# Minibinder mutations against the Mesotoga S23 ribosomal protein

The target was the S23 ribosomal protein from Mesotoga, possibly a single domain of it. Its binding site spanned helices and adjoining loops, mixing aromatic side chains with polar and charged ones.

Target sequence: MEFKNLIIWQKAVELAESVYSLIHKFPSFETFGLGNQLRKASVSIPSNIAEGSARGHAKEYIQFLYQSRGSLAEVITQVELAMKFGYAEASETLKIDALCVELSKMINLTITSLKSKLVRS

Starting minibinder, 88 residues: MEYIFTEKDLKKSFKELRKLAKETGYNLNFGITENDDGNDVPAIFRVTKKDGSFLTKKEIKRFDKLWEKRMKKVLKEVEKDQRRRRNR

Folding the sequences together gives this model.
């Protein structure tokens, strides 16, 4: 599948992997709560990138990228909550934080590029 | 692990969570959320001490152990019912 070659997708998968590692450290009583919500949000990012890119239409791809951006905001928020609640130390979120910043920039640039192409056509 | 909670399972879960709140004296905010498959599951949304402060790491570990003890029988029944449905 061509979407596996997209750097944005690869970084989103890497973010999801890092989030899963963090969630394994959460207390069991969060299995259905914050752990479940964070897991769901983290998987949605690469899933929406893959689905959007596979449909082959810029308008649809943009909409799926918006969904990925929303899920990224959820990940950022829920990681902050995990630190505030004492489930994670700041040192444990450094990689996740860096990936979130990088993905935010890449998603926004991709959306802008796609919108540019639609205007010119 | 994907659990499928029936309405009866959810009610039993909330009963055990209320007992846990009473036993610990902590403020528990809990209810229903959805797992990855869209099935309703019981979740704790917030745990604080009576004064509203967050639990320390030691308190989190102790609370987690008590939660596991009380929820063990509920989760066991959920798994048992799921196996029966799969084997049909």
């Amino acid at each position: 599948m061509e979407f596996k070659n997209l750097i944005i997708w690869q970084k989103a998968v890497e973010l999801a992997e890092s989030v899963y590692s963090l969630i394994h450290k959460f207390p069991s009583f969060e299995t259905f709560g914050l752990g479940n919500q964070l897991r769901k949000a983290s998987v949605s990012i690469p899933s929406n990138i893959a689905e959007g890119s596979a449909r082959g239409h810029a308008k649809e791809y943009i909409q799926f990228l918006y969904q990925s951006r929303g899920s990224l905001a959820e990940v950022i928020t829920q990681v902050e909550l995990a630190m505030k609640f004492g489930y994670a130390e700041a040192s444990e979120t450094l990689k996740i934080d860096a990936l979130c910043v990088e993905l935010s920039k890449m998603i926004n640039l991709t959306i802008t590029s796609l919108k540019s192409k639609l205007v010119r056509s | 692990m994907e659990y499928i909670f029936t309405e009866k399972d959810l009610k039993k879960s909330f009963k055990e969570l209320r007992k846990l709140a009473k036993e610990t004296g902590y403020n528990l905010n809990f209810g229903i959320t959805e797992n990855d498959d869209g099935n309703d599951v019981p979740a704790i949304f917030r745990v604080t001490k009576k004064d509203g402060s967050f639990l320390t790491k030691k308190e989190i570990k102790r609370f987690d152990k008590l939660w596991e003890k009380r929820m063990k029988k509920v989760l066991k029944e959920v798994e048992k019912d799921q196996r029966r449905r799969r084997n049909r």

Initially, the binder's second strand and second helix covered target Phe29 and Phe32, while a binder loop lay against target Lys84 and Phe85. All structures and outcomes here were computed and would need confirming by experiment. Each variant was built on and compared with the baseline, the best design up to that point.

## Variant 1

Predicted affinity after Ile60→Tyr + Asp64→Phe stood far below the baseline's. Binder Ile60 had nestled among target Pro27, Phe29, Gly86 and Tyr87, and binder Asp64 had hydrogen-bonded to the backbone of target Ser28 and Phe29. No reliable complex emerged. Tyrosine may have crowded the pocket, and a phenyl ring could not supply those bonds.

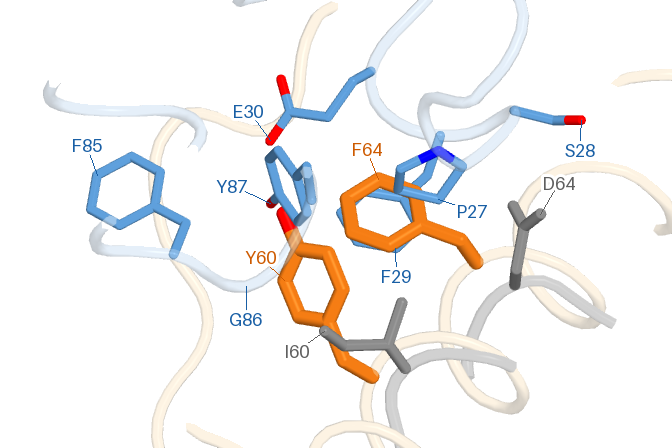
Ile60→Tyr + Asp64→Phe overlaid on the baseline pose near target Pro27, Phe29 and Tyr87, with old side chains gray, new ones orange and target residues blue. These views use one predicted model apiece and draw its polar contacts as dashes; the text goes by what most predictions agree on, which may be fewer bonds.

## Variant 2

Pro42→Val + Phe54→Ala + Glu68→Ala made for a worse predicted binder. The three positions kept only glancing contact with target Phe32, Lys84 and Ser28, respectively, and binder Glu68's hydrogen bond disappeared. The thinner packing probably outweighed gains elsewhere, including binder Arg46 reaching target Phe85.

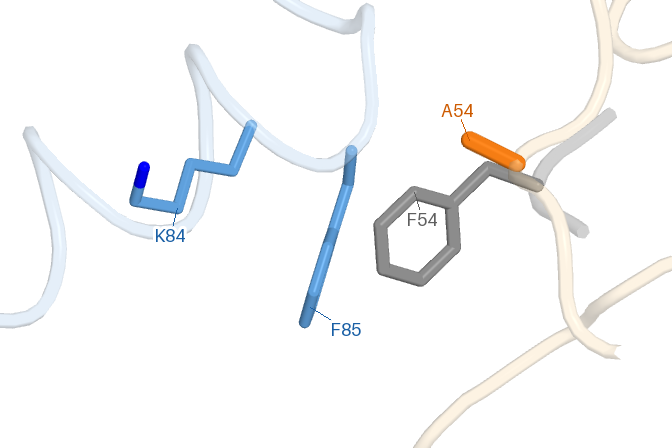
Phe54→Ala beside target Lys84 and Phe85.

## Variant 3

Asn35→Gln + Trp67→Tyr + Arg86→Gly left modelled binding about the same. On the binder helix, Tyr67 covered target Ser28 and Phe29 as tryptophan had, suggesting that a smaller ring could serve. Binder positions 35 and 86 contributed little contact. A salt bridge from binder Asp36 to target Lys40 appeared, while a backbone bond to target Asn36 was lost.

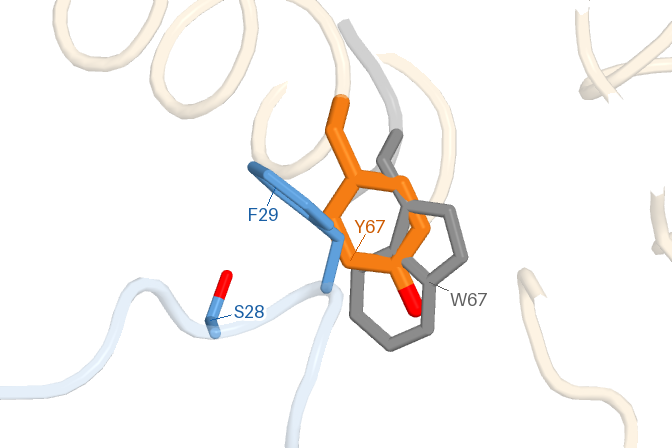
Trp67→Tyr beside target Ser28 and Phe29.

## Variant 4

Given Asn35→Asp + Phe54→Tyr + Trp67→Tyr, binding was expected to be essentially unaltered. Binder Tyr54 preserved the loop's packing against target Lys84 and Phe85, and binder Tyr67 still met target Phe29, though no longer Ser28. Keeping both positions aromatic plausibly sufficed. Binder Asp35 made no lasting contact.

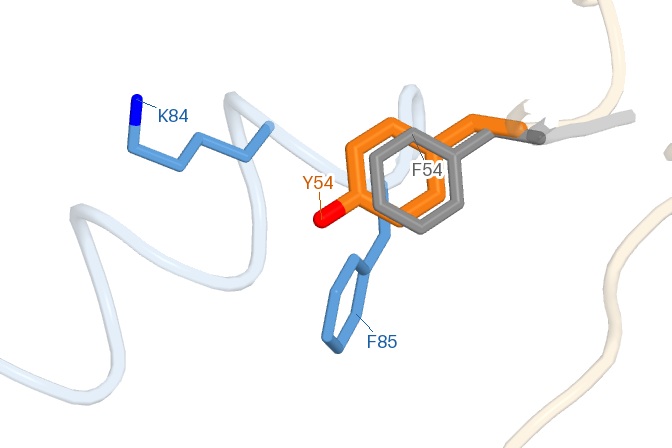
Phe54→Tyr beside target Lys84 and Phe85.

## Variant 5

Pro42→Val + Ala43→Asp + Phe54→Tyr was predicted to reduce affinity sharply, and the binder could not be placed with confidence. Its strand residues Pro42 and Ala43 had both lain against target Phe32. Since Tyr54 had been tolerated, suspicion fell on the strand mutations, especially a charge introduced beside a hydrophobic ring.

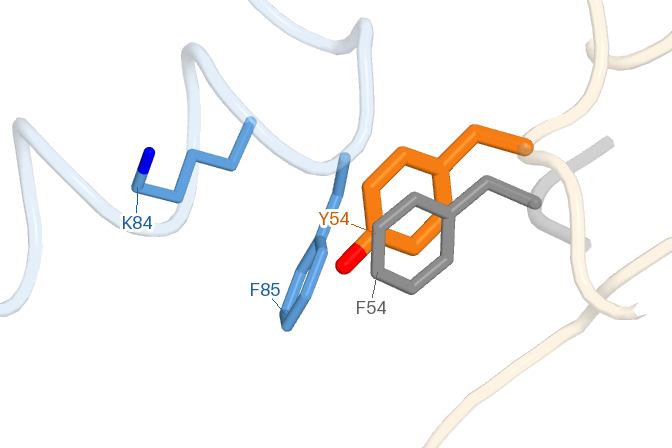
Phe54→Tyr with target Lys84 and Phe85.

## Variant 6

With Glu34→Tyr + Trp67→Gln, the baseline remained much the better predicted binder. Binder Glu34 had made a backbone hydrogen bond to target Asn36, and binder Trp67 had covered target Ser28 and Phe29. The variant had no dependable pose. Losing the helix's aromatic face or adding bulk to the first strand could have been responsible.

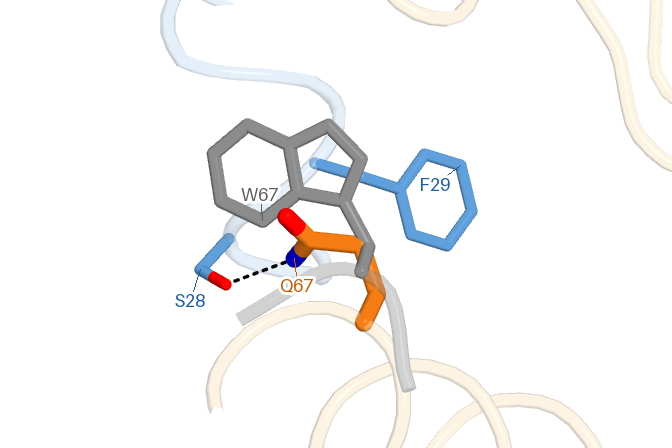
Trp67→Gln beside target Ser28 and Phe29.

## Variant 7

Computed affinity after Phe54→Met + Asp64→Asn fell below the baseline's. Binder Met54 still touched target Lys84 and Phe85, while binder Asn64 kept the backbone bonds and added a hydrogen bond to target Ser28. The contacts did not explain the decline, although losing a ring or a charge may have mattered.

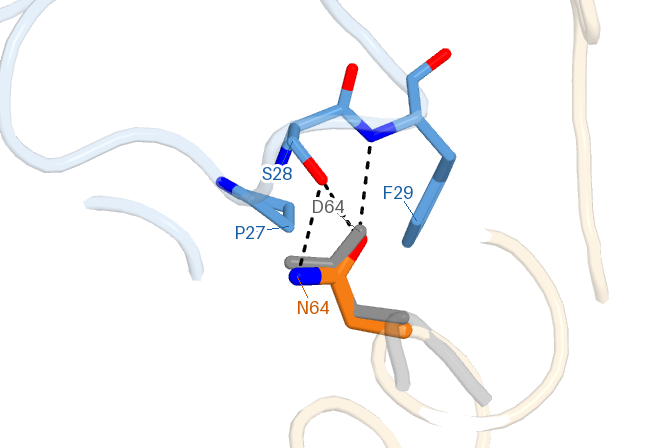
Asp64→Asn beside target Pro27, Ser28 and Phe29.

## Variant 8

Phe54→Tyr + Phe63→Leu + Glu68→Lys made for a better predicted binder, which became the baseline. Binder Tyr54 stayed against target Lys84 and Phe85, and binder Leu63 against target Phe29. Binder Lys68 touched target Ser28 without glutamate's hydrogen bond, and binder Asp64 lost its bond to target Phe29. These contacts offered no clear reason for the gain, and no mutation could be credited alone.

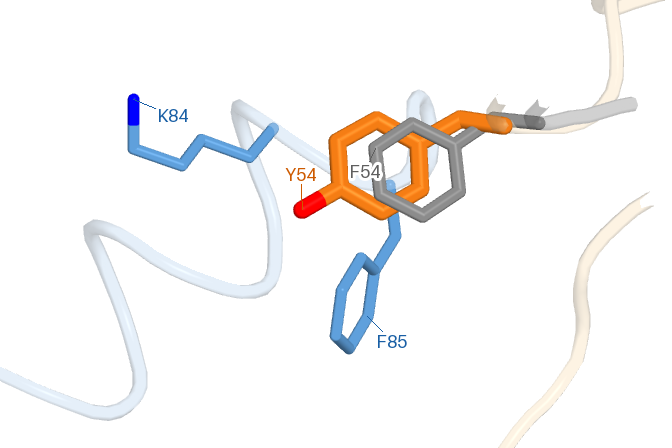
Phe54→Tyr next to target Lys84 and Phe85.

## Variant 9

Leu63→Phe + Leu66→Lys + Trp67→Tyr weakened modelled binding. Binder helix positions 63 and 67 kept their target partners, and position 66 remained outside the interface. Elsewhere, hydrogen bonds were gained, but binder Phe5 and Asp36 stopped packing against target Phe32 and Lys40, respectively, perhaps reflecting a less favorable seating.

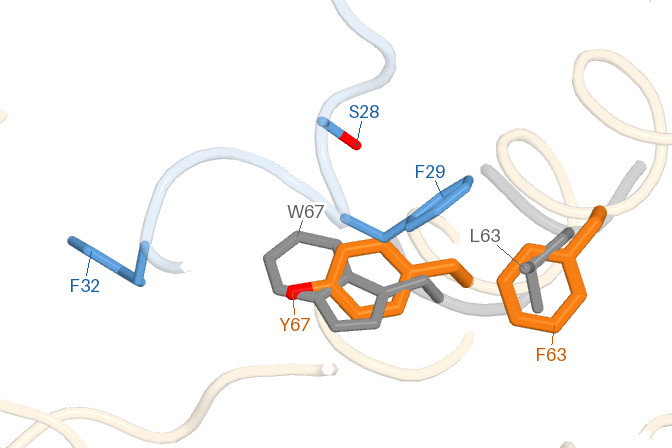
Leu63→Phe + Trp67→Tyr near target Ser28, Phe29 and Phe32.

## Variant 10

Given Glu34→Tyr + Asp64→Ile + Trp67→Phe, expected binding was greatly diminished, with no trustworthy pose. Binder Glu34 had made backbone bonds to target Asn36 and Lys40, while binder Asp64 and Trp67 had held target Ser28 and Phe29. As in variant 1, a nonpolar side chain at 64 could not hydrogen-bond, though the accompanying mutations may also have hurt.

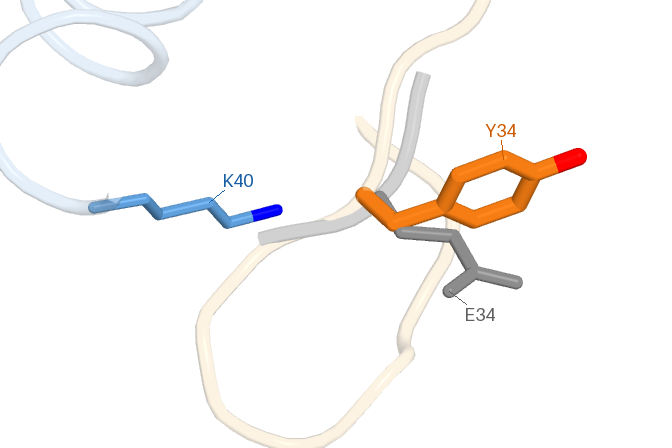
Glu34→Tyr overlaid on the baseline pose near target Lys40.

## Variant 11

Tyr3→Phe + Asp36→Leu was predicted to enhance affinity and was carried forward as the baseline. Binder Phe3 stayed on target Phe32 without the hydroxyl. In another binder loop, Leu36 gave up aspartate's salt bridge to target Arg39 but still lay against Lys40. Binder Trp67 also reached target Phe32. More nonpolar surfaces may have suited that ring and the lysine's hydrocarbon stem, but neither mutation was tested alone.

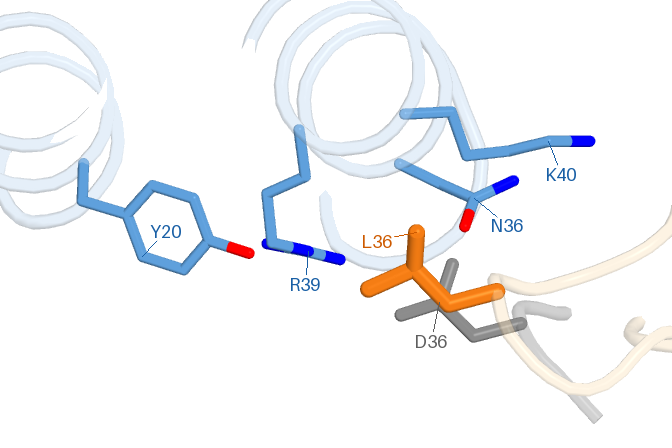
Asp36→Leu among target Tyr20, Asn36, Arg39 and Lys40.

## Variant 12

With Pro42→Tyr + Ile60→Tyr + Leu63→Met, the baseline stayed far ahead in predicted binding, and no convincing complex was found. Binder Pro42 had touched target Phe32, while binder Ile60 and Leu63 had met target Phe29. Both variants carrying Tyr60 fared badly, consistent with limited room there, although each included other mutations.

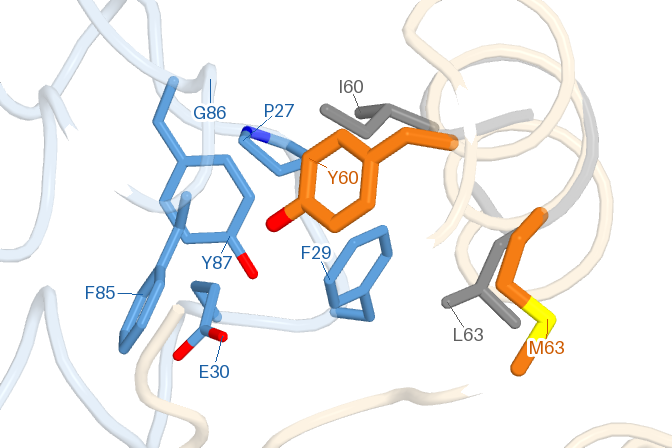
Ile60→Tyr + Leu63→Met overlaid on the baseline pose near target Pro27, Phe29 and Tyr87.

## Variant 13

Predicted affinity after Val41→Leu + Leu55→Asp stood far below the baseline's, and the binding mode was unresolved. Binder Val41 had rested on target Phe32, whereas binder Leu55 had only grazed target Phe85. Leucine may have fitted the strand less well than β-branched valine, or aspartate may have unsettled the binder's own loop.

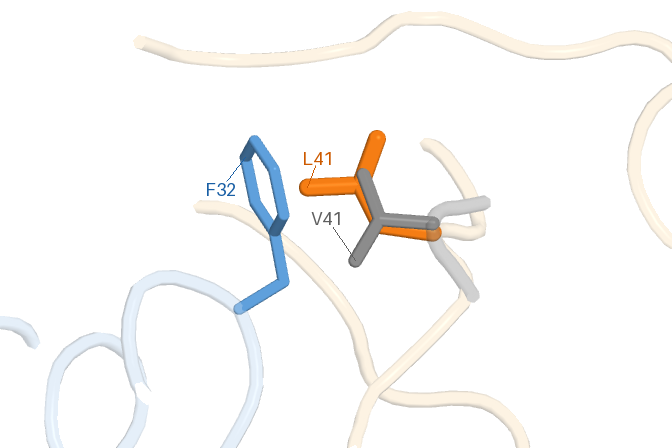
Val41→Leu beside target Phe32.

## Variant 14

Phe3→Val + Pro42→Phe made for a much worse predicted binder. Both positions lost hold of target Phe32, as did binder Phe5 and Trp67, while binder Thr33 and Asn35 met it instead. Shrinking one wall of the pocket and enlarging another apparently rearranged the fit, leaving the ring with more polar neighbors.

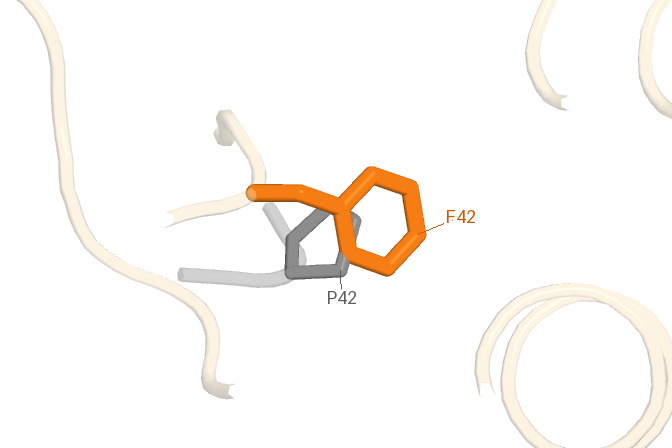
Pro42→Phe with the old binder overlaid on the new pose and no target residue near enough to draw.

## Variant 15

Ala43→Phe + Leu75→Phe weakened computed binding. Both new rings, on the binder's strand and helix respectively, still met target Phe32, and the first also reached target Gly33. However, binder Trp67 left target Phe32, and binder Glu34 lost its backbone bond to target Lys40. The added bulk may have displaced existing contacts.

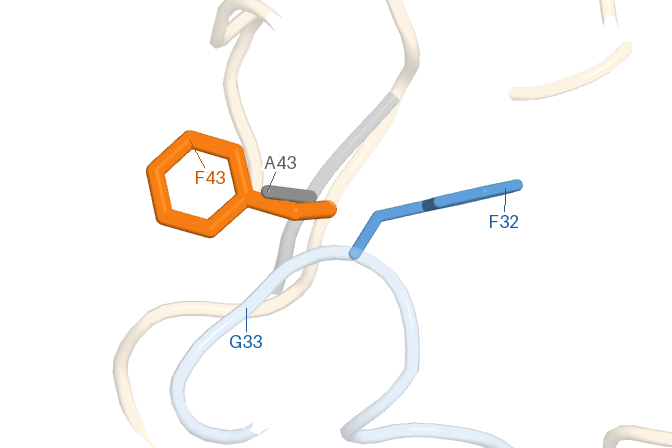
Ala43→Phe beside target Phe32 and Gly33.

## Variant 16

Given Asn35→Gln + Leu55→Arg, expected binding was severely diminished, with no reliable placement. The original residues had merely brushed the target, the first at Asn36 and Lys40, the second at Phe85. Binder Gln35 had been tolerated in variant 3, whereas both charged replacements of Leu55 accompanied large losses, hinting that this leucine supported the binder's fold.

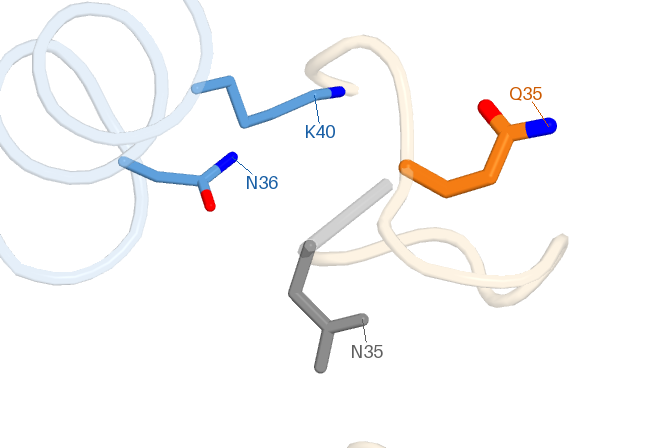
Asn35→Gln overlaid on the baseline pose near target Asn36 and Lys40.

## Final design and what the predictions favored

Variant 11 was the best design overall, with far better predicted binding than the start. It carried Tyr3→Phe + Asp36→Leu + Phe54→Tyr + Phe63→Leu + Glu68→Lys.

Final sequence: MEFIFTEKDLKKSFKELRKLAKETGYNLNFGITENLDGNDVPAIFRVTKKDGSYLTKKEIKRLDKLWKKRMKKVLKEVEKDQRRRRNR

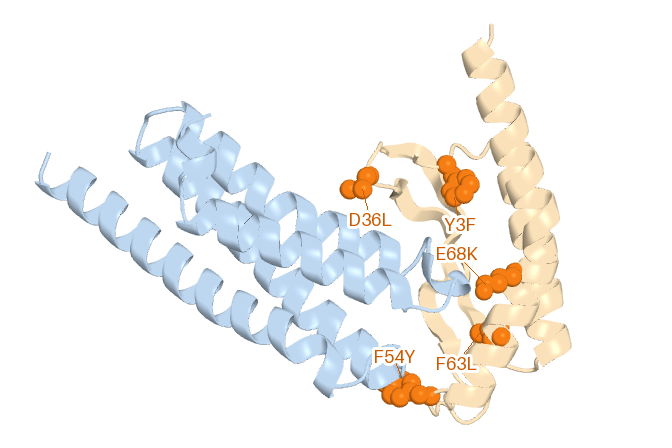
The final complex, with the target pale blue, the binder pale orange and side chains differing from the start as orange spheres.

The predictions favored a close hydrophobic fit around target Phe32 and Phe29. The former was surrounded by binder aromatics at 3, 5 and 67, compact Val41, Pro42 and Ala43, and Leu75. The latter was met by binder Val47, Ile60, Leu63 and Trp67.

Around this core, the favored binder kept Asp64 bonded to the backbone of target Ser28, Glu34 making backbone bonds to target Asn36 and Lys40, and Lys57 paired with target Glu89. It also placed an aromatic residue at 54 against target Lys84 and Phe85, Leu36 against target Lys40, and Lys68 against target Ser28.

The predictions disfavored variants with larger side chains at binder positions 41–43 or 60, a charge at 43 or 55, a replacement for Asp64, or no ring at 3, 54 or 67. Because every variant combined mutations, these position-by-position preferences remained inferences.